Interviewer: The target is a bacterial DUF3820 family protein: MNPELIRDAINQVMPFGKYAGRRLFHLPEPYLVWFYQQGFPAGKLGEQLALMYEIKLNGLERVVAPLLDAD

The starting antibody Fv, numbered sequentially along each chain, is: VH: EVQLVQSGAEVKKPGSSVKVSCKASGGSISDGDFSWVRQAPGQGLEWMGGIDSLDGEINYAQKFQGRVTITADESTSTAYMELSSLRSEDTAVYYCARGSNNPFDADLASWGQGTLVTVSS VL: NFMLTQPHSVSESPGKTVTISCTRSSGSIRRNGIYWYQQRPGSAPTTVIYRNTNRPSGVPDRFSGSIDSSSNSASLTISGLKTEDEADYYCQSYDSSLDAIVFGGGTKLTVL

Backbone model:
């Protein structure tokens, strides 16, 4: 698993929806589950949401949290 | 389908407080975002505040910050809105509303019947 | 933060088509979903369009919603107008920067 892909995903800012403006790391798990059930968006954002979903599914938030950018 | 039943109409004096209740049946108050919306006579809908169902945060409209308190009691499936320092301009119908049970939506899918609060001297 | 602007009133004859606009003042209209509510006198609002274009079960297909990115607006279109459509209509969205629901000012539809 490429650390730069993880860093990019967790720091990506959600561009739309109720949680627009939040980093993907901070999206509520039920919101990511909804995307998993309905399908992730096409393209890079969809891949990043899917990665964040897997991080939460496997309980890896503490492991990846050091990669979060400062404010 | 959730049904929301609100407490009855109230007549209040300026400077006092009012607490309106909203009881959910046929579903939980936490299954969707929960909001309080008011409507003064002849006026539009005005969002006062609400509870995010996914993270539990309570947020208030800037206009009401410091005067409104929103709470919920899961054990009774009842939400409350308390508005303090009442003025005549607070005369309105107060609605509770719950969003759909869809995490993506930020909507008001089910509404209570409304509670008229009249503030007069 | 942003506002949603609606015309104060619109009117049209039975059987005709009316369009009610909802313009977002800043940020893209596509950033957050648009919801439309019908409110009859003395009643709570009810949903007629959710998530820009979708109709809830029981809402006639003569109600439709649309988004126009170039004007940064949403529209509610009611074709085949009936006298029962006479009501106030509100658009609604969500402001993620304030974690707040935003309503348009409302539009009174008169069916003459």
């Amino acid at each position: 698993m490429n650390p730069e892909l993880i860093r990019d995903a967790i720091n990506q800012v959600m561009p739309f929806g109720k949680y627009a403006g939040r980093r993907l790391f901070h999206l509520p798990e039920p919101y990511l589950v909804w995307f998993y059930q309905q399908g992730f968006p096409a393209g890079k954002l969809g891949e990043q949401l899917a990665l964040m979903y897997e991080i939460k599914l496997n309980g890896l938030e503490r492991v990846v949290a050091p990669l979060l950018d400062a404010d | 389908e959730v049904q929301l039943v609100q407490s009855g109409a109230e007549v209040k004096k300026p400077g006092s407080s009012v607490k309106v209740s909203c009881k959910a049946s046929g579903g939980s108050i936490s299954d969707g975002d929960f909001s309080w919306v008011r409507q003064a006579p002849g006026q539009g809908l005005e969002w006062m505040g609400g509870i995010d169902s996914l993270d539990g945060e309570i947020n208030y409209a800037q206009k009401f910050q410091g005067r409104v308190t929103i709470t919920a009691d899961e054990s009774t499936s009842t939400a409350y809105m308390e508005l303090s320092s009442l003025r005549s301009e607070d005369t309105a119908v107060y609605y509770c509303a719950r969003g759909s049970n869809n995490p993506f939506d930020a909507d008001l899918a089910s509404w209570g019947q409304g509670t008229l609060v009249t503030v007069s001297s | 933060n942003f506002m949603l602007t609606q015309p104060h009133s619109v009117s049209e004859s039975p059987g005709k088509t009316v369009t009610i606009s909802c313009t977002r003042s800043s940020g893209s209209i596509r950033r957050n979903g648009i919801y439309w509510y019908q409110q009859r006198p003395g009643s709570a609002p009810t949903t007629v369009i959710y998530r820009n274009t979708n109709r809830p079960s029981g809402v006639p297909d003569r109600f439709s919603g649309s988004i126009d990115s170039s004007s940064n607006s949403a529209s509610l279109t009611i074709s085949g107008l009936k006298t029962e459509d006479e009501a106030d209509y509100y658009c609604q969205s969500y402001d993620s920067s304030l974690d707040a629901i935003v309503f348009g000012g409302g539009t009174k539809l008169t069916v003459l």

Designer: Every structure and outcome here comes from computational prediction, not from an assay.

Interviewer: The first mutant has heavy-chain N to L at position 102, plus light-chain R to V at position 31 and N to I at position 32. N102 hydrogen-bonds to target W34, the other two to target G17's backbone. Does it bind more tightly than the start, our reference?

Designer: No, less tightly, by prediction. L102 leaves W34, and I32 trades its hydrogen bond for packing, though V31 keeps its backbone bond. Losing polar side chains probably hurts, but no single mutation can be blamed.

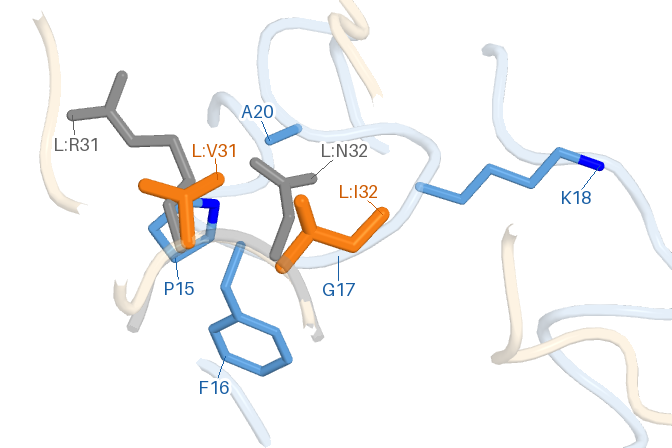
Light-chain R to V at position 31 and N to I at position 32 near target G17, K18 and A20, with old side chains gray, new ones orange and the target blue. Dashes in these pictures mark polar contacts in a single prediction; only those that persist from model to model count as bonds in the text.

Interviewer: Take heavy-chain D to N at position 52 and P to H at position 103, with light-chain N to Q at position 32. D52 salt-bridges target K18, P103 lies against target Y31 and W34, and N32 bonds to target G17. How would that fare?

Designer: Likely far worse than the reference. N52 retains a hydrogen bond to target Y19 but cannot form the salt bridge, H103 loses Y31, and Q32 switches to K18's backbone. Lost charge pairing and poorer packing may both contribute.

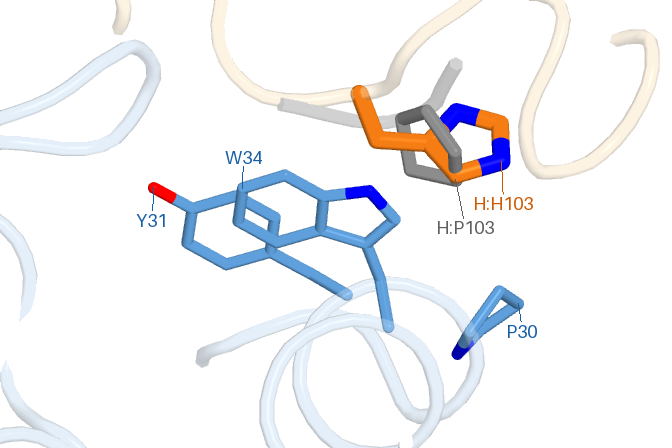
Heavy-chain P to H at position 103, near target P30, Y31 and W34.

Interviewer: Should we expect improvement from heavy-chain E to D at position 57, which has no stable target contact?

Designer: No, expect no meaningful change. The shorter aspartate keeps the charge and likewise makes no lasting contact, so the reference stays.

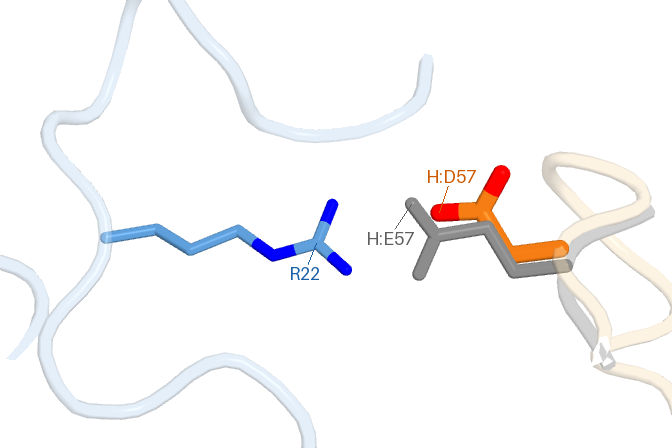
Heavy-chain E to D at position 57, near target R22.

Interviewer: Light-chain S96 hydrogen-bonds to the backbone of target G17 and K18. How does S to F at position 96 alter recognition?

Designer: Predicted recognition worsens sharply, and no reliable binding arrangement emerges. Phenylalanine lacks the hydroxyl and is presumably too bulky to sit so close to that loop.

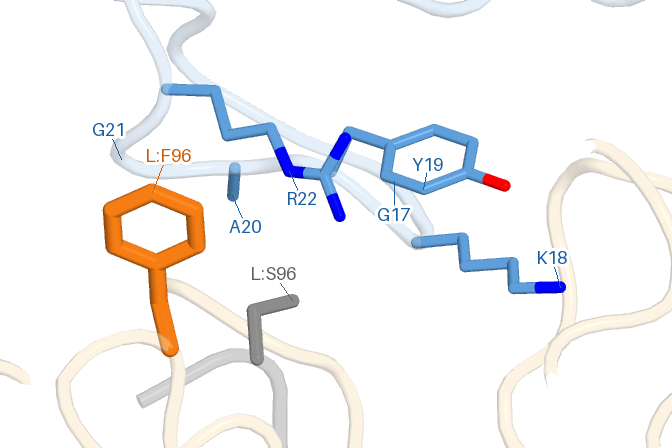
Light-chain S to F at position 96, beside target G17 through R22.

Interviewer: Heavy-chain P103 rests on target Y31 and W34. Does P to Y at position 103 tighten binding?

Designer: No, predicted binding is much weaker. Tyrosine still touches both rings, but neighbouring heavy-chain N102 loses W34. Proline's compact, rigid ring may shape this loop in a way tyrosine cannot.

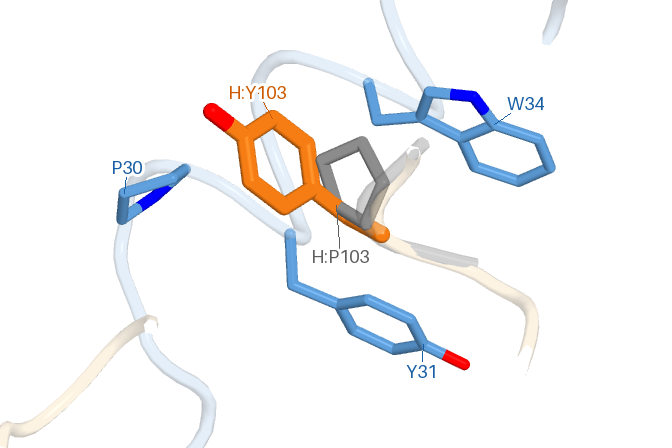
Heavy-chain P to Y at position 103, near target P30, Y31 and W34.

Interviewer: How would heavy-chain D to E at position 55 fare alongside light-chain I to A at position 101? D55 salt-bridges target R22, while I101 makes no stable contact.

Designer: Likely better, and this becomes the reference. E55 keeps the bridge and also touches target P28, while A101 stays off the target. Glutamate's extra reach may help, though the two mutations aren't separated.

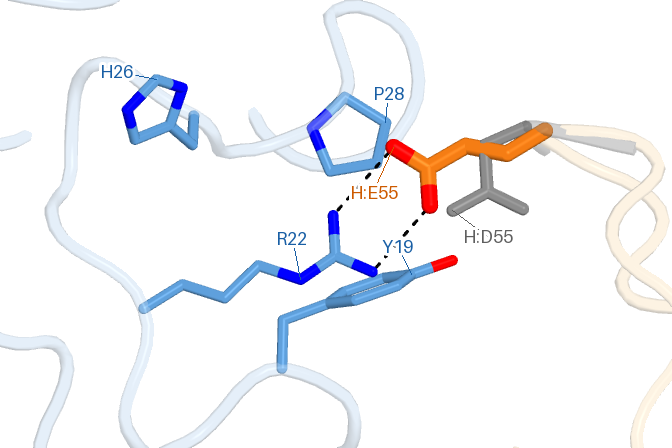
Heavy-chain D to E at position 55, near target R22 and P28.

Interviewer: Heavy-chain D33 salt-bridges target K18, and heavy-chain F104 contacts target Y31, W34 and F35. Should D to Q at position 33 with F to W at position 104 improve things?

Designer: No, expect a steep decline. The binder shifts, Q33 only grazes K18, and W104 sits against target F35 and Q38. Removing a charged partner from the lysine is plausibly costly, and the larger ring may encourage the shift.

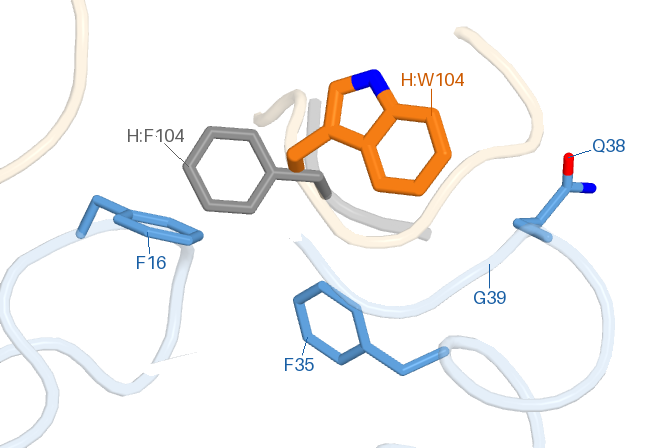
Heavy-chain F to W at position 104, near target F35 and Q38, with the old binder overlaid on the new pose.

Interviewer: Consider heavy-chain P to H at position 103, with light-chain R to S at position 31 and P to F at position 56. P103 touches target P30, Y31 and W34, R31 bonds to target G17, and P56 has no regular partner. What happens to recognition?

Designer: It worsens greatly in the prediction. H103 retains only W34, and although S31 keeps its backbone bond, light-chain N32 and S96 lose their bonds to G17. Replacing heavy-chain P103 is again a suspect.

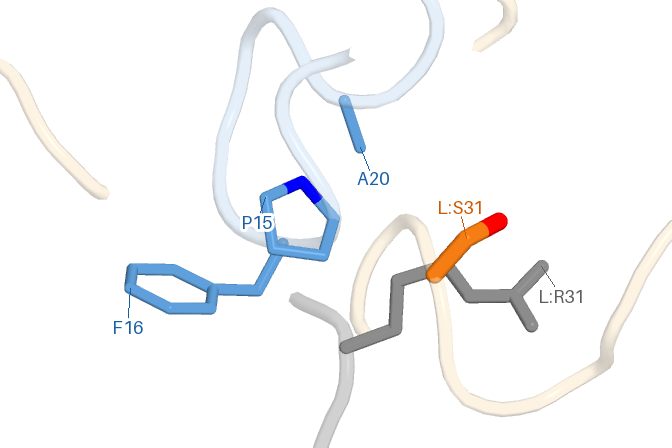
Light-chain R to S at position 31, near target P15, F16 and A20.

Interviewer: Now heavy-chain E to D at position 55 and F to Y at position 104, with light-chain L to I at position 98. E55 contacts target R22 and P28, F104 contacts target Y31, W34 and F35, and L98 nothing consistently. Is binding tighter?

Designer: No, it is predicted to be about as tight, so the reference stands. D55 keeps the bridge but loses P28, and Y104 touches the same three rings. Conservative swaps seem tolerated, which leaves the value of that P28 contact uncertain.

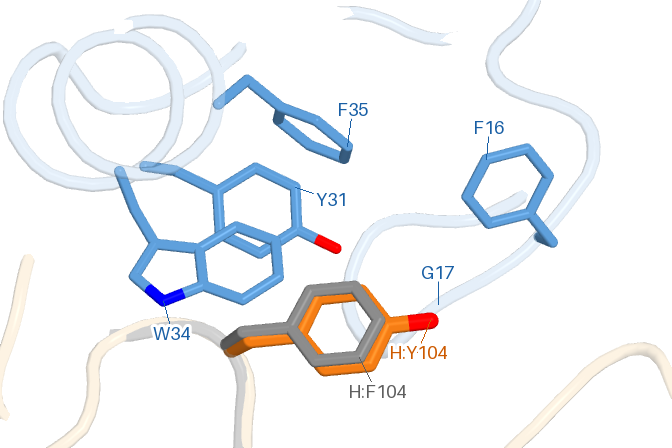
Heavy-chain F to Y at position 104, near target Y31, W34 and F35.

Interviewer: Heavy-chain F34 has no sustained target contact. How would F to L at position 34 fare?

Designer: Likely on par with the reference, and it isn't kept. Leucine also stays off the target, which probably explains the indifference.

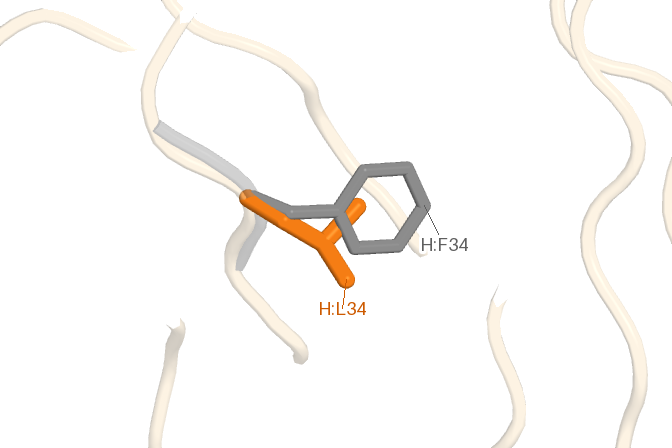
Heavy-chain F to L at position 34, with no target residue nearby.

Interviewer: Should we expect gains from heavy-chain E to T at position 57 and N to D at position 101, plus light-chain D to S at position 99? None of the originals holds a target contact.

Designer: Yes, improvement is expected, and all three join the reference. The replacements make no stable contacts either. Heavy-chain L54 gains target Y31 while other contacts disappear, so the contacts don't clearly explain the gain.

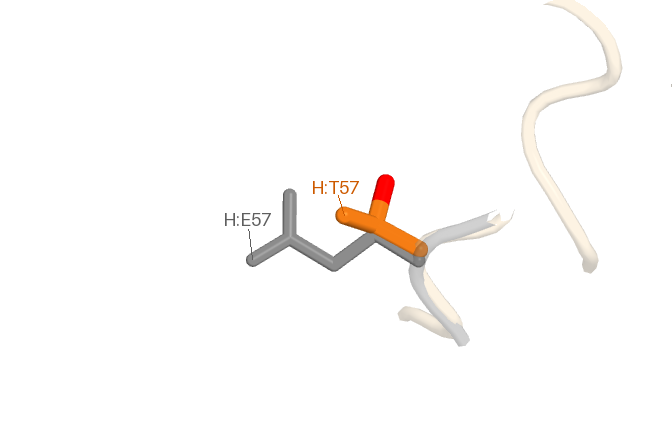
Heavy-chain E to T at position 57, with no target residue nearby.

Interviewer: How does recognition respond to heavy-chain D to S at position 33 and N to S at position 102, with light-chain Y to T at position 94? D33 salt-bridges target K18, Y94 lies against that lysine, and N102 bonds to target W34.

Designer: Modelled recognition is much worse. S33 and T94 hardly reach K18, and S102 loses W34. The shorter side chains probably deprive the lysine of both a countercharge and a supporting ring.

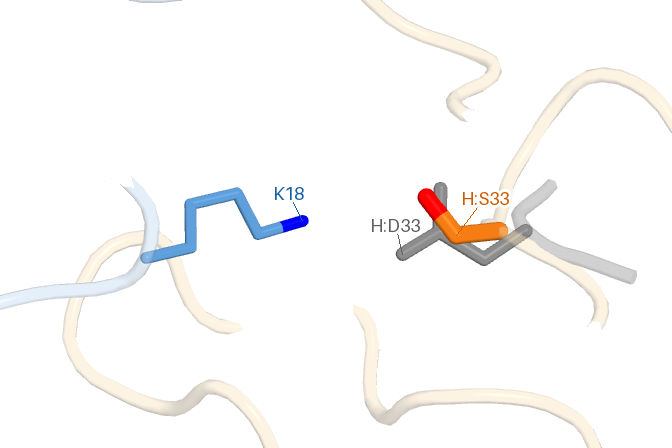
Heavy-chain D to S at position 33, near target K18.

Interviewer: Suppose the heavy chain takes L to W at position 54, N to S at position 102 and F to M at position 104. On the target, L54 touches Y19, P28, P30 and Y31, N102 touches W34, and F104 touches Y31, W34 and F35. Does it bind more tightly?

Designer: No, about equally in the prediction, so nothing carries forward. W54 adds target K18 and W34, while S102 loses contact and M104 moves to target F16. The broad tryptophan may offset packing lost elsewhere.

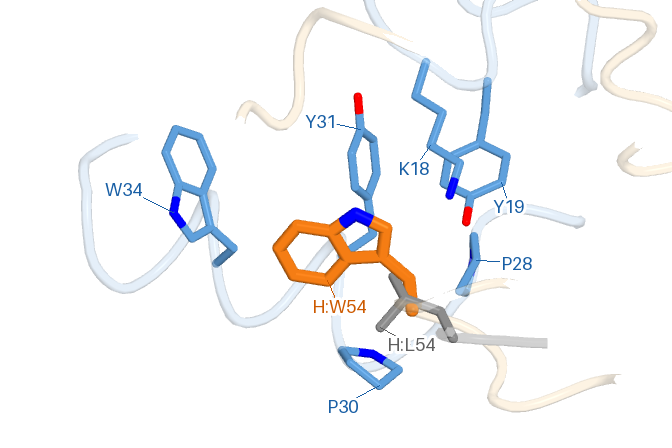
Heavy-chain L to W at position 54, near target Y19, P28, Y31 and W34.

Interviewer: Light-chain R30 has no persistent target contact. How would R to G at position 30 fare?

Designer: Likely better, making it the new reference. Glycine has no target partner, but heavy-chain D52 regains its bridge to target K18, heavy-chain P103 regains target Y31, and heavy-chain F104 trades Y31 for target G17. Heavy-chain N102 releases target W34, so that contact looks dispensable. The benefit seems indirect, perhaps through loop flexibility or less positive charge near a basic target loop.

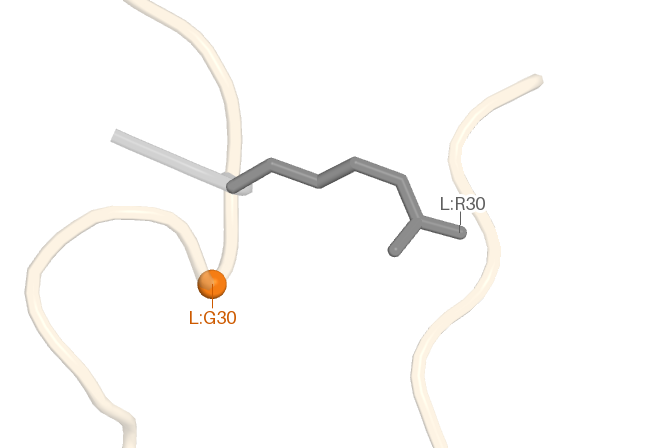
Light-chain R to G at position 30, with the old binder overlaid on the new pose and no target residue nearby.

Interviewer: Should heavy-chain P to L at position 103 and F to Y at position 104 help? P103 touches target Y31 and W34, while F104 now touches target F16, G17 and W34 and bonds to K18's backbone.

Designer: No, expect a decline. Y104 preserves those contacts, but L103 loses Y31. Since tyrosine appears tolerated in an earlier mutant, losing proline is the likelier cause.

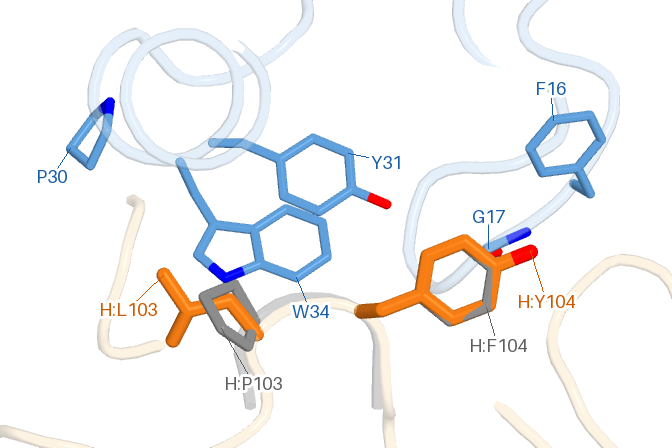
Heavy-chain P to L at position 103 and F to Y at position 104, near target F16, Y31 and W34.

Interviewer: Light-chain N32 now bonds to the backbone of target K18 and A20, while light-chain S96 touches target Y19 and bonds to A20 and R22. How do N to P at position 32 and S to G at position 96 alter recognition?

Designer: It is predicted to deteriorate severely. P32 merely rests against A20, and G96 keeps only its backbone bond to R22. Neither offers a hydrogen-bonding side chain, which probably loosens the hold on this loop.

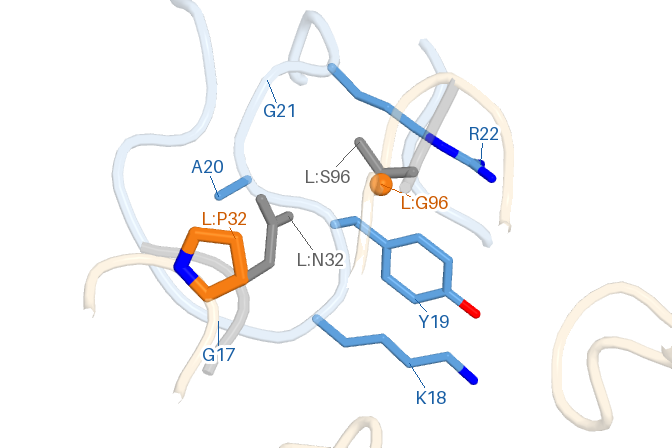
Light-chain N to P at position 32 and S to G at position 96, beside target G17 through R22.

Interviewer: Is binding tighter with heavy-chain L to F at position 54 and T to E at position 57, plus light-chain N to Y at position 32? L54 touches target Y19, P28 and Y31, T57 has no stable partner, and N32 makes those two backbone bonds.

Designer: No, computed binding is far weaker. F54 adds target P30 and E57 stays unengaged, but Y32 loses both bonds and only leans on target A20. Heavy-chain F104 also loses its bond to target K18. Extra packing apparently cannot make up for these losses.

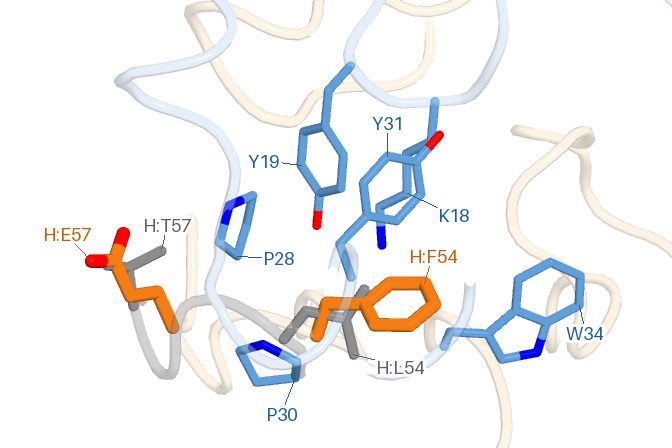
Heavy-chain L to F at position 54 and T to E at position 57, near target Y19, P28, P30 and Y31.

Interviewer: How would heavy-chain E to V at position 55 and F to W at position 104 fare with light-chain R to N at position 31? E55 contacts target R22 and P28, F104 contacts target F16 through K18 and W34, and R31 bonds to target G17.

Designer: Likely worse than the reference. W104 and N31 preserve the old contacts, and N31 adds target P15, but V55 keeps only P28. The missing salt bridge to R22 is a plausible cause, though tryptophan's bulk may contribute.

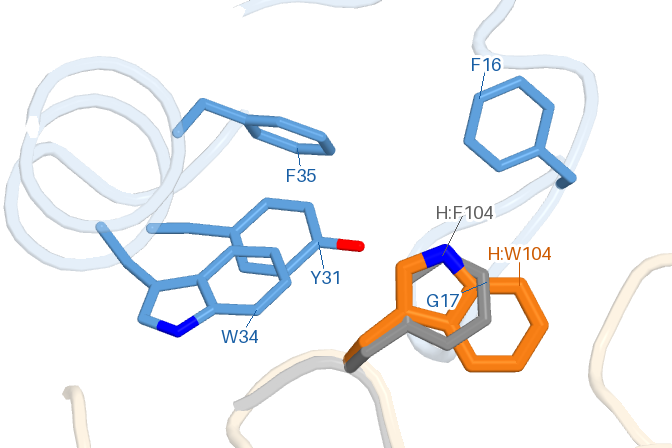
Heavy-chain F to W at position 104, near target F16, G17 and W34.

Interviewer: Which design is best overall?

Designer: The current reference, predicted to be far better than the start, with a confidently modelled interface: VH: EVQLVQSGAEVKKPGSSVKVSCKASGGSISDGDFSWVRQAPGQGLEWMGGIDSLEGTINYAQKFQGRVTITADESTSTAYMELSSLRSEDTAVYYCARGSDNPFDADLASWGQGTLVTVSS VL: NFMLTQPHSVSESPGKTVTISCTRSSGSIGRNGIYWYQQRPGSAPTTVIYRNTNRPSGVPDRFSGSIDSSSNSASLTISGLKTEDEADYYCQSYDSSLSAAVFGGGTKLTVL

It carries heavy-chain E55, T57 and D101, and light-chain G30, S99 and A101. Of these, only E55 and S99 consistently contact the target, both reaching R22.

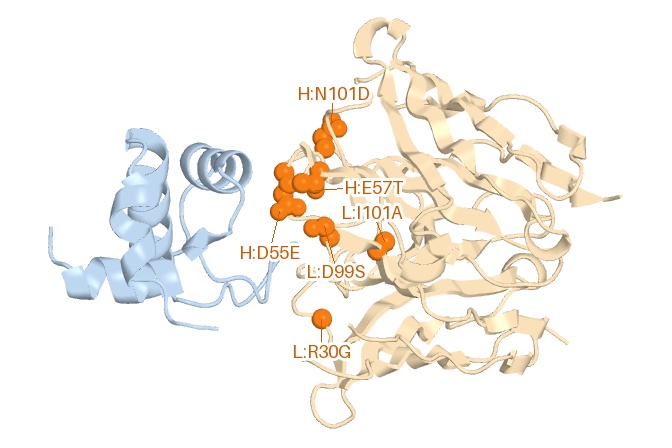
The final complex, with the target pale blue, the binder pale orange and side chains that differ from the start as orange spheres.

Interviewer: So what does this target want from a binder?

Designer: The predictions favor acids at heavy-chain 33 and 52 around target K18, supported by light-chain Y94, and another acid at heavy-chain 55 for target R22. They favor small polar side chains, asparagine at light-chain 32 and serine at light-chain 96, to hydrogen-bond with the target loop's backbone.

Against the target's aromatic rings and prolines, they favor proline at heavy-chain 103 and hydrophobic residues at heavy-chain 54 and 104, where leucine and phenylalanine serve with some latitude. They disfavor neutralizing those acids, replacing that proline, or putting bulky or nonpolar residues at light-chain 32 and 96, although much of this evidence comes from combined mutations. Predicted gains come mostly from changes around these core contacts that leave their chemistry intact.